# Designing a minibinder against CcmA

A leucine set between two lysines marks this site on CcmA, a bacterial protein involved in cell shape determination. The stretch forms a β-strand, offering a binder backbone hydrogen bonds, a hydrophobic side chain and positive charge. All structures and binding outcomes here are computational predictions, not measurements.

Target sequence: MAKKDDFFKMGSQETVIGHTVKLKGNLKSQHDIVIDGELTGDIDSESTVTIGHGAIVSAGIKAKNVVISGNLEGDIDAEISVEITQTGKVLGNIKSASLSIDAGAFFEGQSSMKGTKEPPLKTAAEVQNKDNDIKPFFE

Starting binder, 72 residues: GPNTKEIERDNGKLIFDEKDVKDEETKKLVEEIFDVLEELAKKQGGPIEVEVPKADYSTLKALYNFFKRLLQ

A model of the two together, with the target as the first chain:
Amino acid sequence: MAKKDDFFKMGSQETVIGHTVKLKGNLKSQHDIVIDGELTGDIDSESTVTIGHGAIVSAGIKAKNVVISGNLEGDIDAEISVEITQTGKVLGNIKSASLSIDAGAFFEGQSSMKGTKEPPLKTAAEVQNKDNDIKPFFE
Amino acid sequence: GPNTKEIERDNGKLIFDEKDVKDEETKKLVEEIFDVLEELAKKQGGPIEVEVPKADYSTLKALYNFFKRLLQ
């Protein structure tokens, strides 16, 4: 057995909410979560969260990986990756180690990258270059 | 509407059309959903509210399976 939690693939699929169902509340799982319906609340998974085509989700998402093919309004905090597929629409901020946005996807918000250097200030070091024009600092 | 029924417990709320839940098999499934919602509230905290405009057996079964897997 590959382990450990792979038995989900053999007997039970990831969890899926149908597109006519509206759910309010917080979802927490050690496993994959798939939303094809309507959800308001927060999602916290130790694995992959998938927002299916036609889904309408207003949530903060914390997960290892996030895949968005439907509509999401809220912030995403992914440990590894976020993918916005061709039909995906995201309004909010994304924090992850990797971000992939397919042609046709929509994303409005800010993104920041984890783990590669968290170098936000260094990347904005151009401000320091402009401050160098002030001489009093450097002179 | 006039046929809409709301069943609410301390651990959640289920909103559905009363005419969709008439046979004993479907009524039993509704109770099983509430049992799972109760366990979820204990395990991860917080009530869950679910609105099911068409509460036929297959939709309720999918909901049951969805919540059941969250417990795992």
């Amino acid at each position: 057995m590959a382990k450990k939690d792979d038995f989900f693939k053999m007997g039970s699929q990831e969890t899926v909410i149908g597109h006519t169902v509206k759910l309010k509340g917080n979802l927490k799982s050690q496993h994959d979560i798939v939303i094809d319906g309507e959800l308001t609340g927060d999602i916290d998974s130790e694995s992959t969260v998938t927002i299916g085509h036609g889904a309408i989700v207003s949530a903060g998402i914390k997960a290892k990986n996030v895949v968005i093919s439907g509509n999401l309004e809220g912030d995403i905090d992914a440990e590894i990756s976020v993918e916005i597929t061709q039909t995906g629409k995201v309004l909010g901020n994304i924090k992850s180690a990797s971000l992939s946005i397919d042609a046709g996807a929509f994303f409005e918000g800010q993104s920041s990258m984890k783990g590669t250097k968290e170098p936000p200030l260094k990347t904005a070091a151009e401000v320091q270059n402009k401050d160098n024009d002030i001489k009093p600092f450097f002179e | 509407g006039p046929n809409t029924k709301e069943i609410e417990r301390d651990n959640g709320k289920l909103i559905f059309d009363e005419k969709d839940v008439k046979d004993e098999e479907t009524k039993k499934l509704v109770e099983e959903i509430f049992d799972v919602l109760e366990e979820l509230a204990k395990k991860q905290g917080g009530p869950i509210e679910v609105e099911v405009p068409k509460a036929d057996y297959s939709t309720l079964k999918a909901l049951y399976n969805f919540f059941k897997r969250l417990l795992q």

At the start, the binder's third strand pairs with the target's strand: Glu49 and Glu51 form backbone hydrogen bonds with target Lys24 and Lys22, while Val50 rests on Leu23. From the binder's second helix, Phe67 also meets Leu23, and Phe66 lies against target Thr15, Val16, Ile17, Leu27 and Ile35.

Each step changes the best design so far, called the reference, and is compared with it.

## Isoleucine 48 to valine, glutamate 49 to glutamine, glutamate 51 to arginine, arginine 69 to tyrosine

What comes of three strand changes and one in the second helix? The variant scores far below the reference, with no reliable placement on the target. Both glutamates lay against target lysines, so lost charge complementarity may contribute. Trimming the loosely engaged Ile48 or replacing Arg69, which met target Gln13, could also matter.

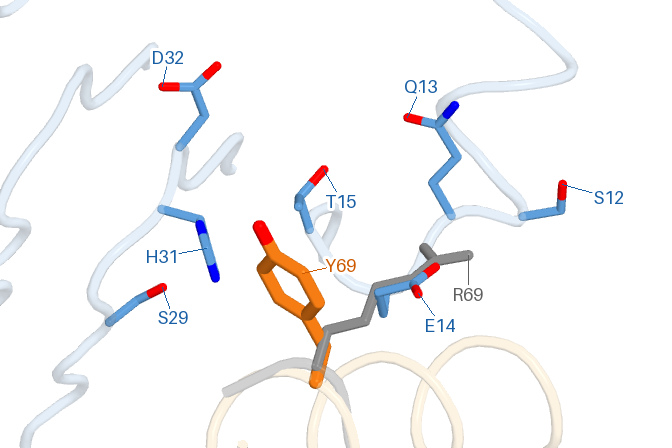
Arginine 69 to tyrosine near target Gln13 and Thr15, with the old side chain gray, the new one orange and target residues blue. In every panel, a dashed line is a polar contact in that particular model; the description keeps to bonds found in a majority of the models.

## Proline 47 to glutamate, leucine 70 to phenylalanine

How does a loop charge fare alongside a helix ring? The pair is predicted to bind more weakly. Position 47 still only grazes the target. Leu70 touched target Ile33, and Phe70 adds Leu27, Lys28 and Ser29, but binder Gln44 stops packing against Lys28. Broader contact need not mean a better fit.

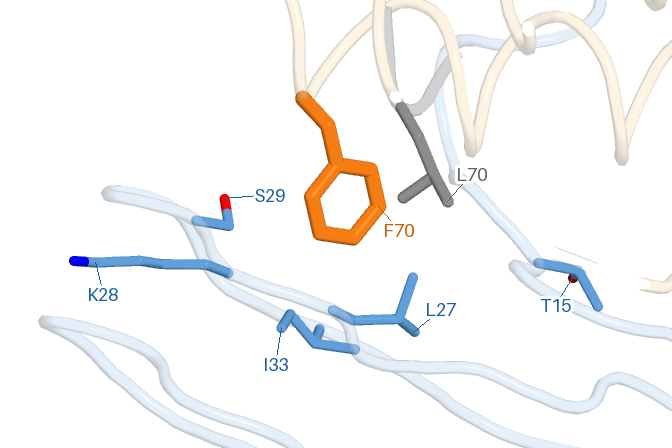
Leucine 70 to phenylalanine, with target Leu27, Lys28, Ser29 and Ile33.

## Phenylalanine 34 to alanine, glutamine 44 to leucine, glycine 46 to serine, arginine 69 to asparagine

What about changes spread over both helices and a loop? This design scores far above the reference and replaces it. Leu44 gives up glutamine's hydrogen bonds to the backbone of target Asn26 and Lys28 but still leans on Lys28. Ser46 supplies a hydroxyl that glycine lacked and hydrogen-bonds to Asn26. The shorter Asn69 meets target Thr15 instead of Gln13, while position 34 has no lasting contact either way. No single change can claim the gain.

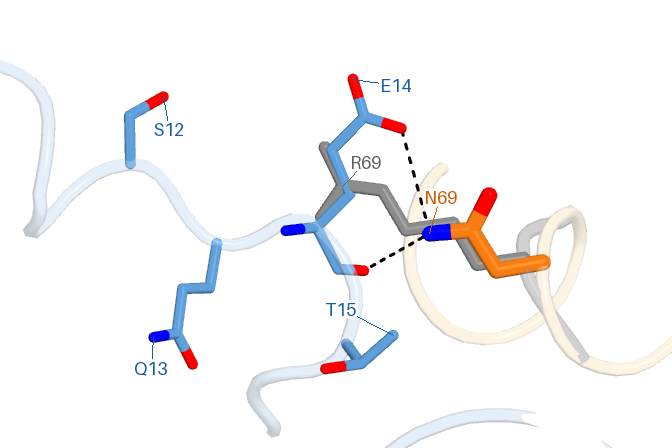
Arginine 69 to asparagine, with target Gln13 and Thr15.

## Valine 36 to alanine, proline 53 to serine

Does it matter if the first helix loses bulk and a loop loses its proline? These changes are expected to help, and both join the reference. Position 36 stays clear of the target. Pro53 only skimmed target Thr20 and Lys22, whereas Ser53 hydrogen-bonds with the Thr20 backbone, including through its own backbone. Serine has the amide hydrogen that proline lacks, so it plausibly extends the strand pairing. Binder Lys54 now rests on Thr20, although Glu51 loses its packing against Lys22.

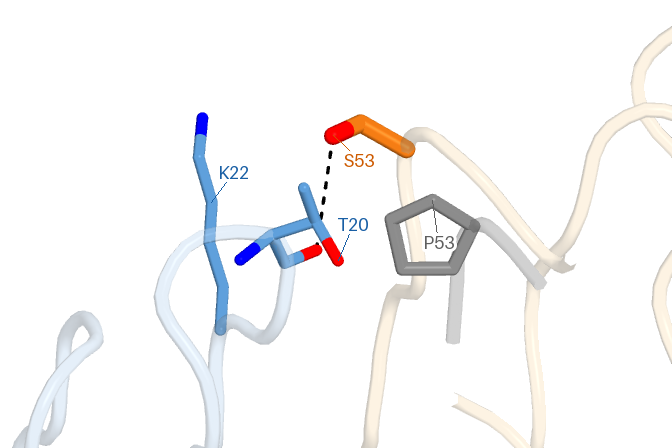
Proline 53 to serine, with target Thr20 and Lys22.

## Valine 50 to proline, valine 52 to isoleucine, phenylalanine 66 to isoleucine, phenylalanine 67 to tyrosine

Can the strand and second helix be reshaped together? Predicted binding is far weaker, and the model finds no convincing complex. Val50 and Phe67 flanked target Leu23, Val52 brushed Val21, and Phe66 covered the patch around Ile17 and Leu27. Proline may distort the strand, and the helix changes may disturb hydrophobic packing.

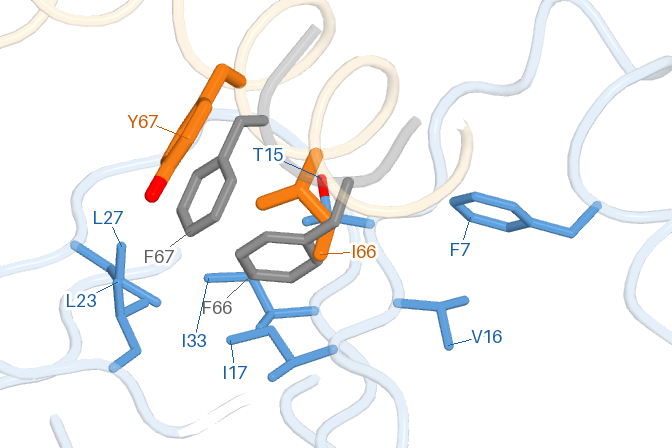
Phenylalanine 66 to isoleucine and phenylalanine 67 to tyrosine, with target Ile17, Leu23 and Leu27.

## Serine 46 to histidine, phenylalanine 66 to tyrosine

What do a loop imidazole and a helix hydroxyl bring? They are expected to hurt greatly, and the binder's position becomes uncertain. Ser46 now only grazes target Asn26 in the reference, so suspicion falls more on Tyr66, whose hydroxyl could be costly to bury among hydrophobic residues.

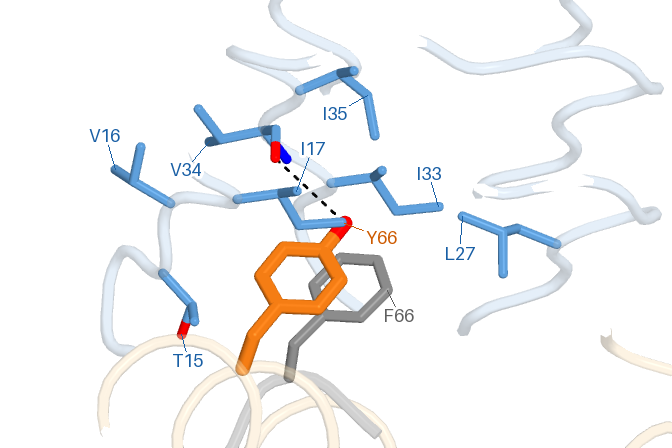
Phenylalanine 66 to tyrosine, with target Ile17, Leu27 and Ile33.

## Phenylalanine 66 to leucine, leucine 70 to phenylalanine

Suppose two helix residues trade places? The swap scores far below the reference. Leu66 keeps target Thr15 and Ile17 but loses Val16, Leu27 and Ile33. Phe70 spreads from Ser29, the reference leucine's partner, to Thr15, Leu27, Lys28 and Ile33. A ring one turn along apparently cannot stand in for the ring at 66.

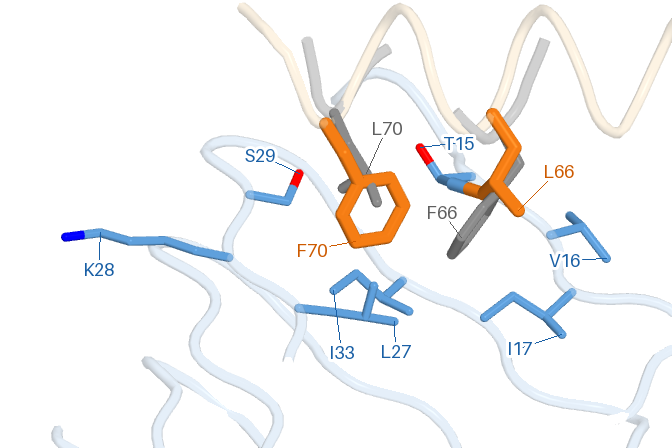
Phenylalanine 66 to leucine and leucine 70 to phenylalanine, with target Ile17, Leu27 and Ile33.

## Serine 53 to asparagine, phenylalanine 66 to leucine, phenylalanine 67 to histidine, leucine 70 to tyrosine

And if the loop changes along with three helix positions? The variant is predicted to bind far more weakly, without a dependable arrangement. It alters the partners of target Thr20 and Ser29 and removes both phenylalanines from the hydrophobic surface. A polar histidine may suit target Leu23 poorly, but the effects cannot be separated.

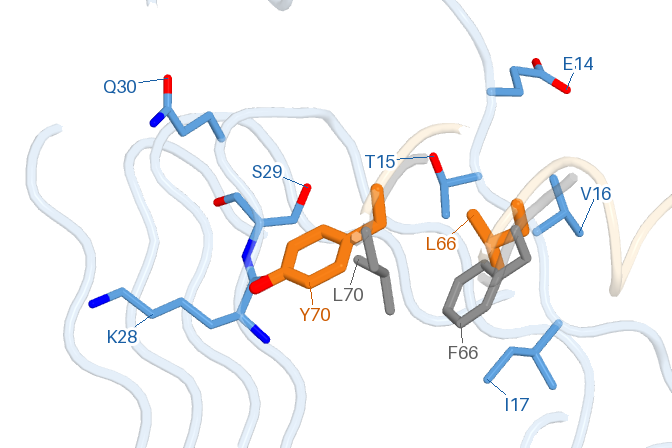
Phenylalanine 66 to leucine and leucine 70 to tyrosine, laid onto the earlier design's pose near target Ile17 and Ser29.

## Glutamate 49 to tryptophan, glutamate 51 to aspartate, lysine 54 to leucine, alanine 62 to phenylalanine

How do three hydrophobic residues and a shorter acid fare? They score far below the reference. Positions 49 and 51 keep their backbone bonds, and Trp49 lies across target Lys22 as well as Lys24. Leu54 still meets Thr20, helix residue Phe62 hardly reaches the target, and binder Val52 gains contact with Val21. However, Ser53 loses its bonds to Thr20, which, with the missing charge at 49, may explain the drop.

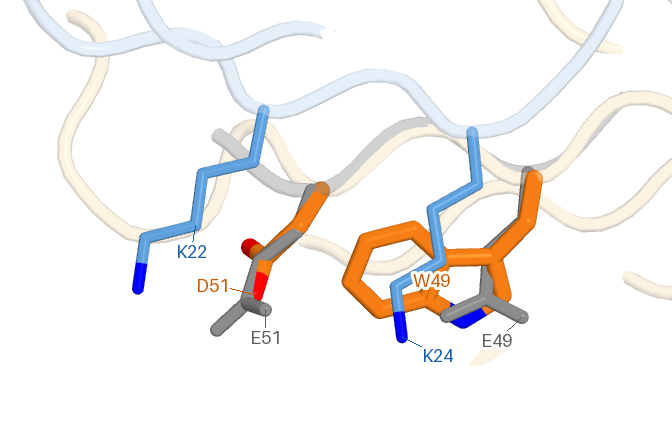
Glutamate 49 to tryptophan and glutamate 51 to aspartate, with target Lys22 and Lys24.

## Phenylalanine 66 to asparagine, leucine 70 to tyrosine

What happens when the second helix carries more polar groups? The pair is expected to hurt badly. Asn66 hydrogen-bonds to the backbone of target Val16, and Tyr70 to that of Lys28. Yet position 66 now packs only against Val16, and the new bonds seem poor compensation for uncovering the hydrophobic patch.

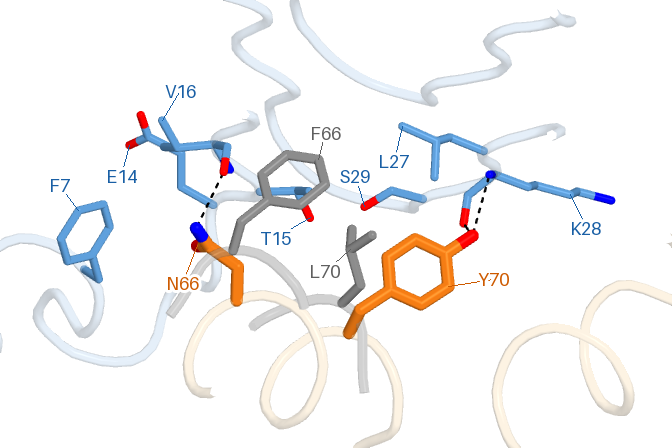
Phenylalanine 66 to asparagine and leucine 70 to tyrosine, with target Val16 and Lys28.

## Glutamate 49 to lysine, leucine 70 to glutamine

What follows from a reversed strand charge and a helix amide? Binding is predicted to be far weaker. Lys49 retains the backbone bond to target Lys24 but no longer packs against it, perhaps because like charges repel. Gln70 only skims Lys28 and Ser29, so the helix loses contact too.

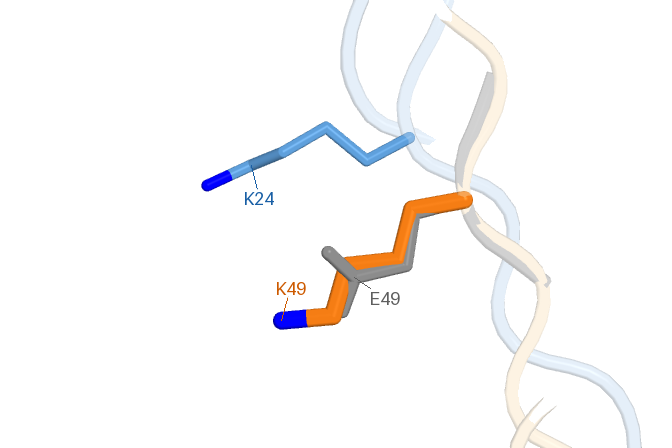
Glutamate 49 to lysine, with target Lys24.

## Glutamate 51 to tyrosine, phenylalanine 67 to histidine, asparagine 69 to aspartate, leucine 70 to asparagine

Does a strand ring combine with a more polar helix end? This set scores far below the reference, and no trustworthy complex emerges. Tyrosine could in principle keep the backbone bond at 51, and Asn69 was only lightly engaged. Losing the hydrophobic Phe67 and Leu70, against target Leu23 and Ser29, seems the likelier cause.

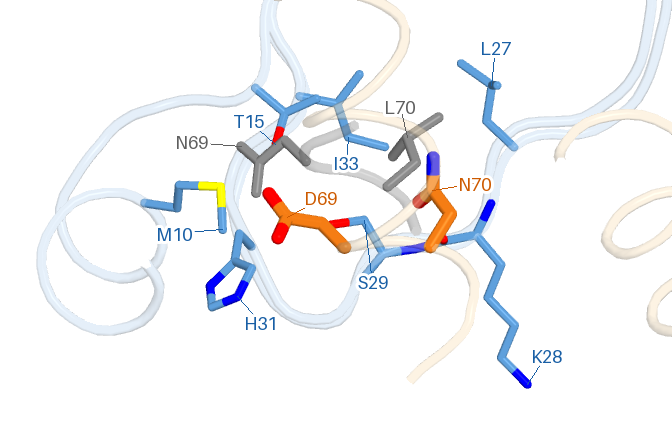
Leucine 70 to asparagine and asparagine 69 to aspartate, with target Thr15, Ser29 and His31.

## Lysine 5 to arginine, glutamate 32 to leucine, glutamate 38 to aspartate, valine 50 to alanine

What if the third strand is trimmed while the first strand and helix change? Predicted binding is about the same, and the reference stays. Positions 5, 32 and 38 make no sustained target contact. Ala50 only brushes target Leu23, where valine packed, which suggests that this side chain contributes modestly.

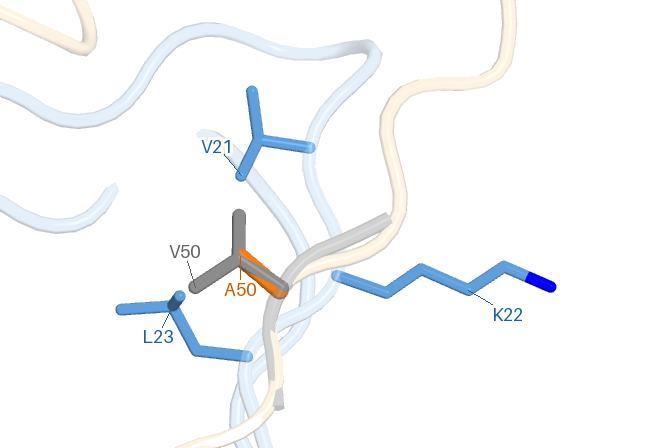
Valine 50 to alanine, with target Val21, Lys22 and Leu23.

## Leucine 44 to tyrosine, glutamate 51 to proline

How about a ring in the first helix and a proline in the strand? The variant scores far lower and cannot be placed with confidence. Glu51 paired with the backbone of target Lys22, and proline cannot donate a hydrogen bond there. Tyr44 might also crowd target Asn26 to Lys28, which leucine lightly touched.

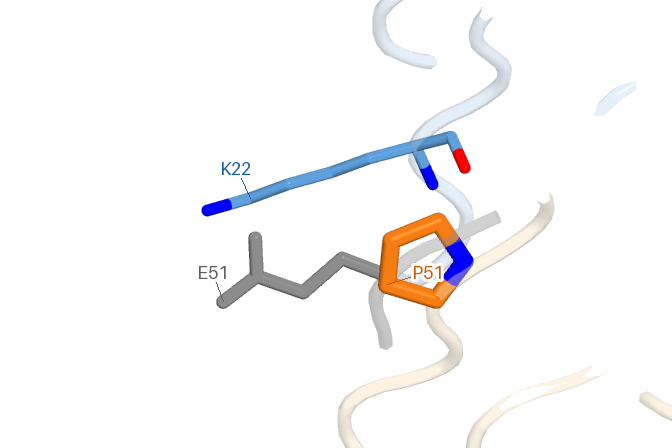
Glutamate 51 to proline, with target Lys22.

## Leucine 44 to isoleucine, alanine 62 to valine

Does β-branching in each helix make a difference? The design scores about level with the reference and is not kept. Ile44 sits more snugly against target Asn26 and Leu27, Val62 grazes Val16 as alanine did, and binder Lys54 leaves Thr20. These small shifts may cancel.

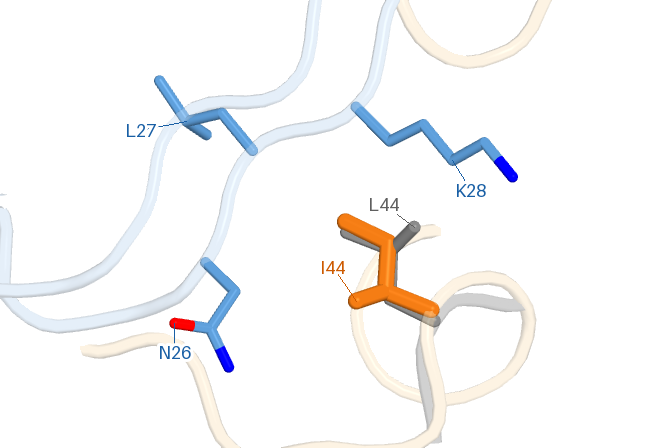
Leucine 44 to isoleucine, with target Asn26, Leu27 and Lys28.

## Glutamate 51 to isoleucine, phenylalanine 66 to tryptophan

What do a hydrophobic strand residue and a larger helix ring do? They are predicted to weaken binding. Ile51 preserves the backbone bond to target Lys22. Trp66 reaches Leu23 and Ile35 and hydrogen-bonds to the Val34 backbone, but gives up Ile17 and Ile33. Binder Val52 takes over from Leu63 against target Val21, suggesting that the larger ring shifts the helix.

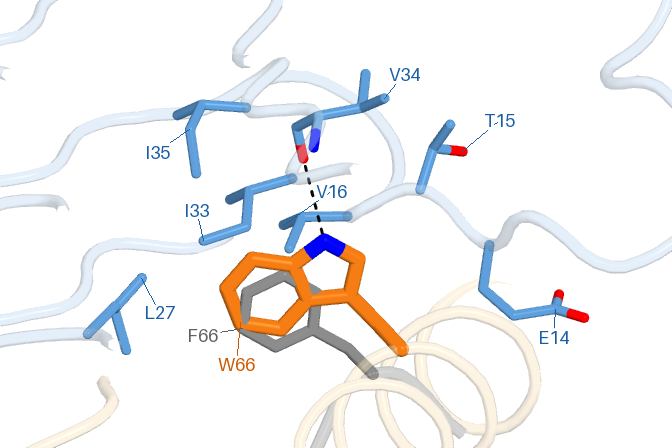
Phenylalanine 66 to tryptophan, with target Leu27, Ile33, Val34 and Ile35.

## Alanine 62 to phenylalanine, leucine 63 to isoleucine, phenylalanine 66 to tyrosine, asparagine 69 to serine

What if all the changes fall in the second helix? They are expected to hurt severely, leaving the binding mode unresolved. Ala62 and Asn69 were marginal contacts, while Leu63 rested on target Val21. Tyrosine at 66 again accompanies a large drop, consistent with an unwelcome hydroxyl, though its companions may share the blame.

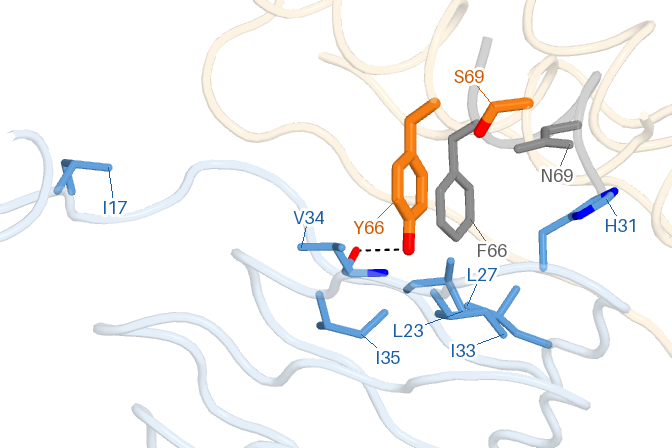
Phenylalanine 66 to tyrosine and asparagine 69 to serine, with target Ile17, Leu27 and His31.

## Glutamate 51 to lysine, leucine 70 to methionine

How does a positive strand residue fare with a flexible helix side chain? The pair scores about the same as the reference and is not adopted. Lys51 keeps the backbone bond to target Lys22, so an acid appears dispensable here. Met70 extends from Ser29 to Leu27, Lys28 and Ile33, with no net predicted gain.

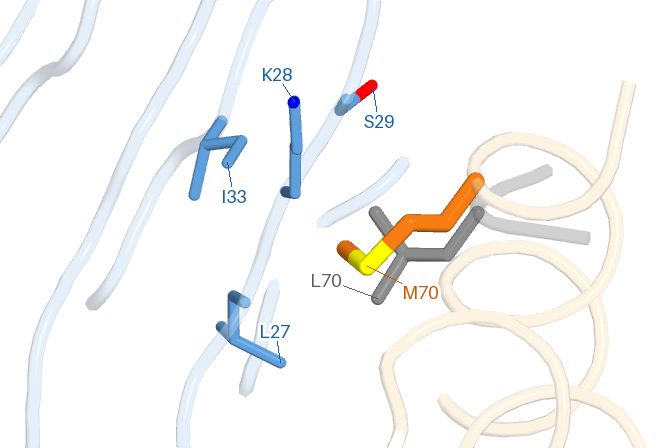
Leucine 70 to methionine, with target Leu27, Lys28, Ser29 and Ile33.

## What this target wants from a binder

The best design comes from the third and fourth steps, carrying Ala34, Ala36, Leu44, Ser46, Ser53 and Asn69. It scores far above the start, with a confidently modelled interface.

Final binder: GPNTKEIERDNGKLIFDEKDVKDEETKKLVEEIADALEELAKKLGSPIEVEVSKADYSTLKALYNFFKNLLQ

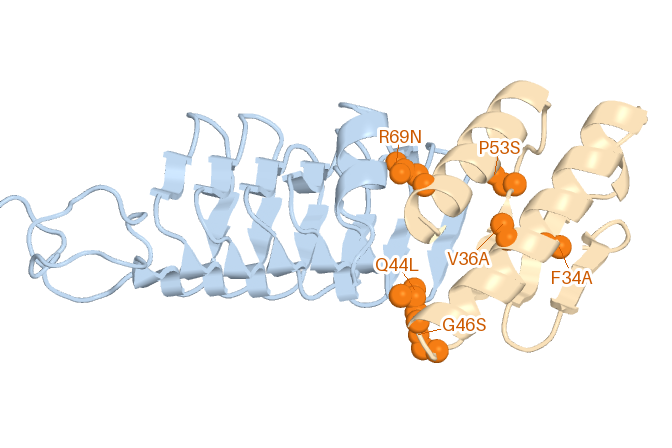
The final complex, with the target pale blue, the binder pale orange and side chains that differ from the start as orange spheres.

The predictions favor continuous backbone pairing, from binder positions 49, 51 and 53 to target Lys24, Lys22 and Thr20. They favor glutamate at 49 and serine at 53, while 51 can take lysine and 50 can shrink to alanine. Proline is best kept out of this stretch.

They also favor a hydrophobic helix face: Phe66 against target Thr15, Val16, Ile17, Leu27 and Ile33, Phe67 against Leu23, Leu63 against Val21, and leucine or methionine at 70. Every design that replaces Phe66 scores lower, although none changes it alone. The predictions argue against smaller, larger or polar residues at 66, polar ones at 67, and aromatic or polar ones at 70, even when they add contacts.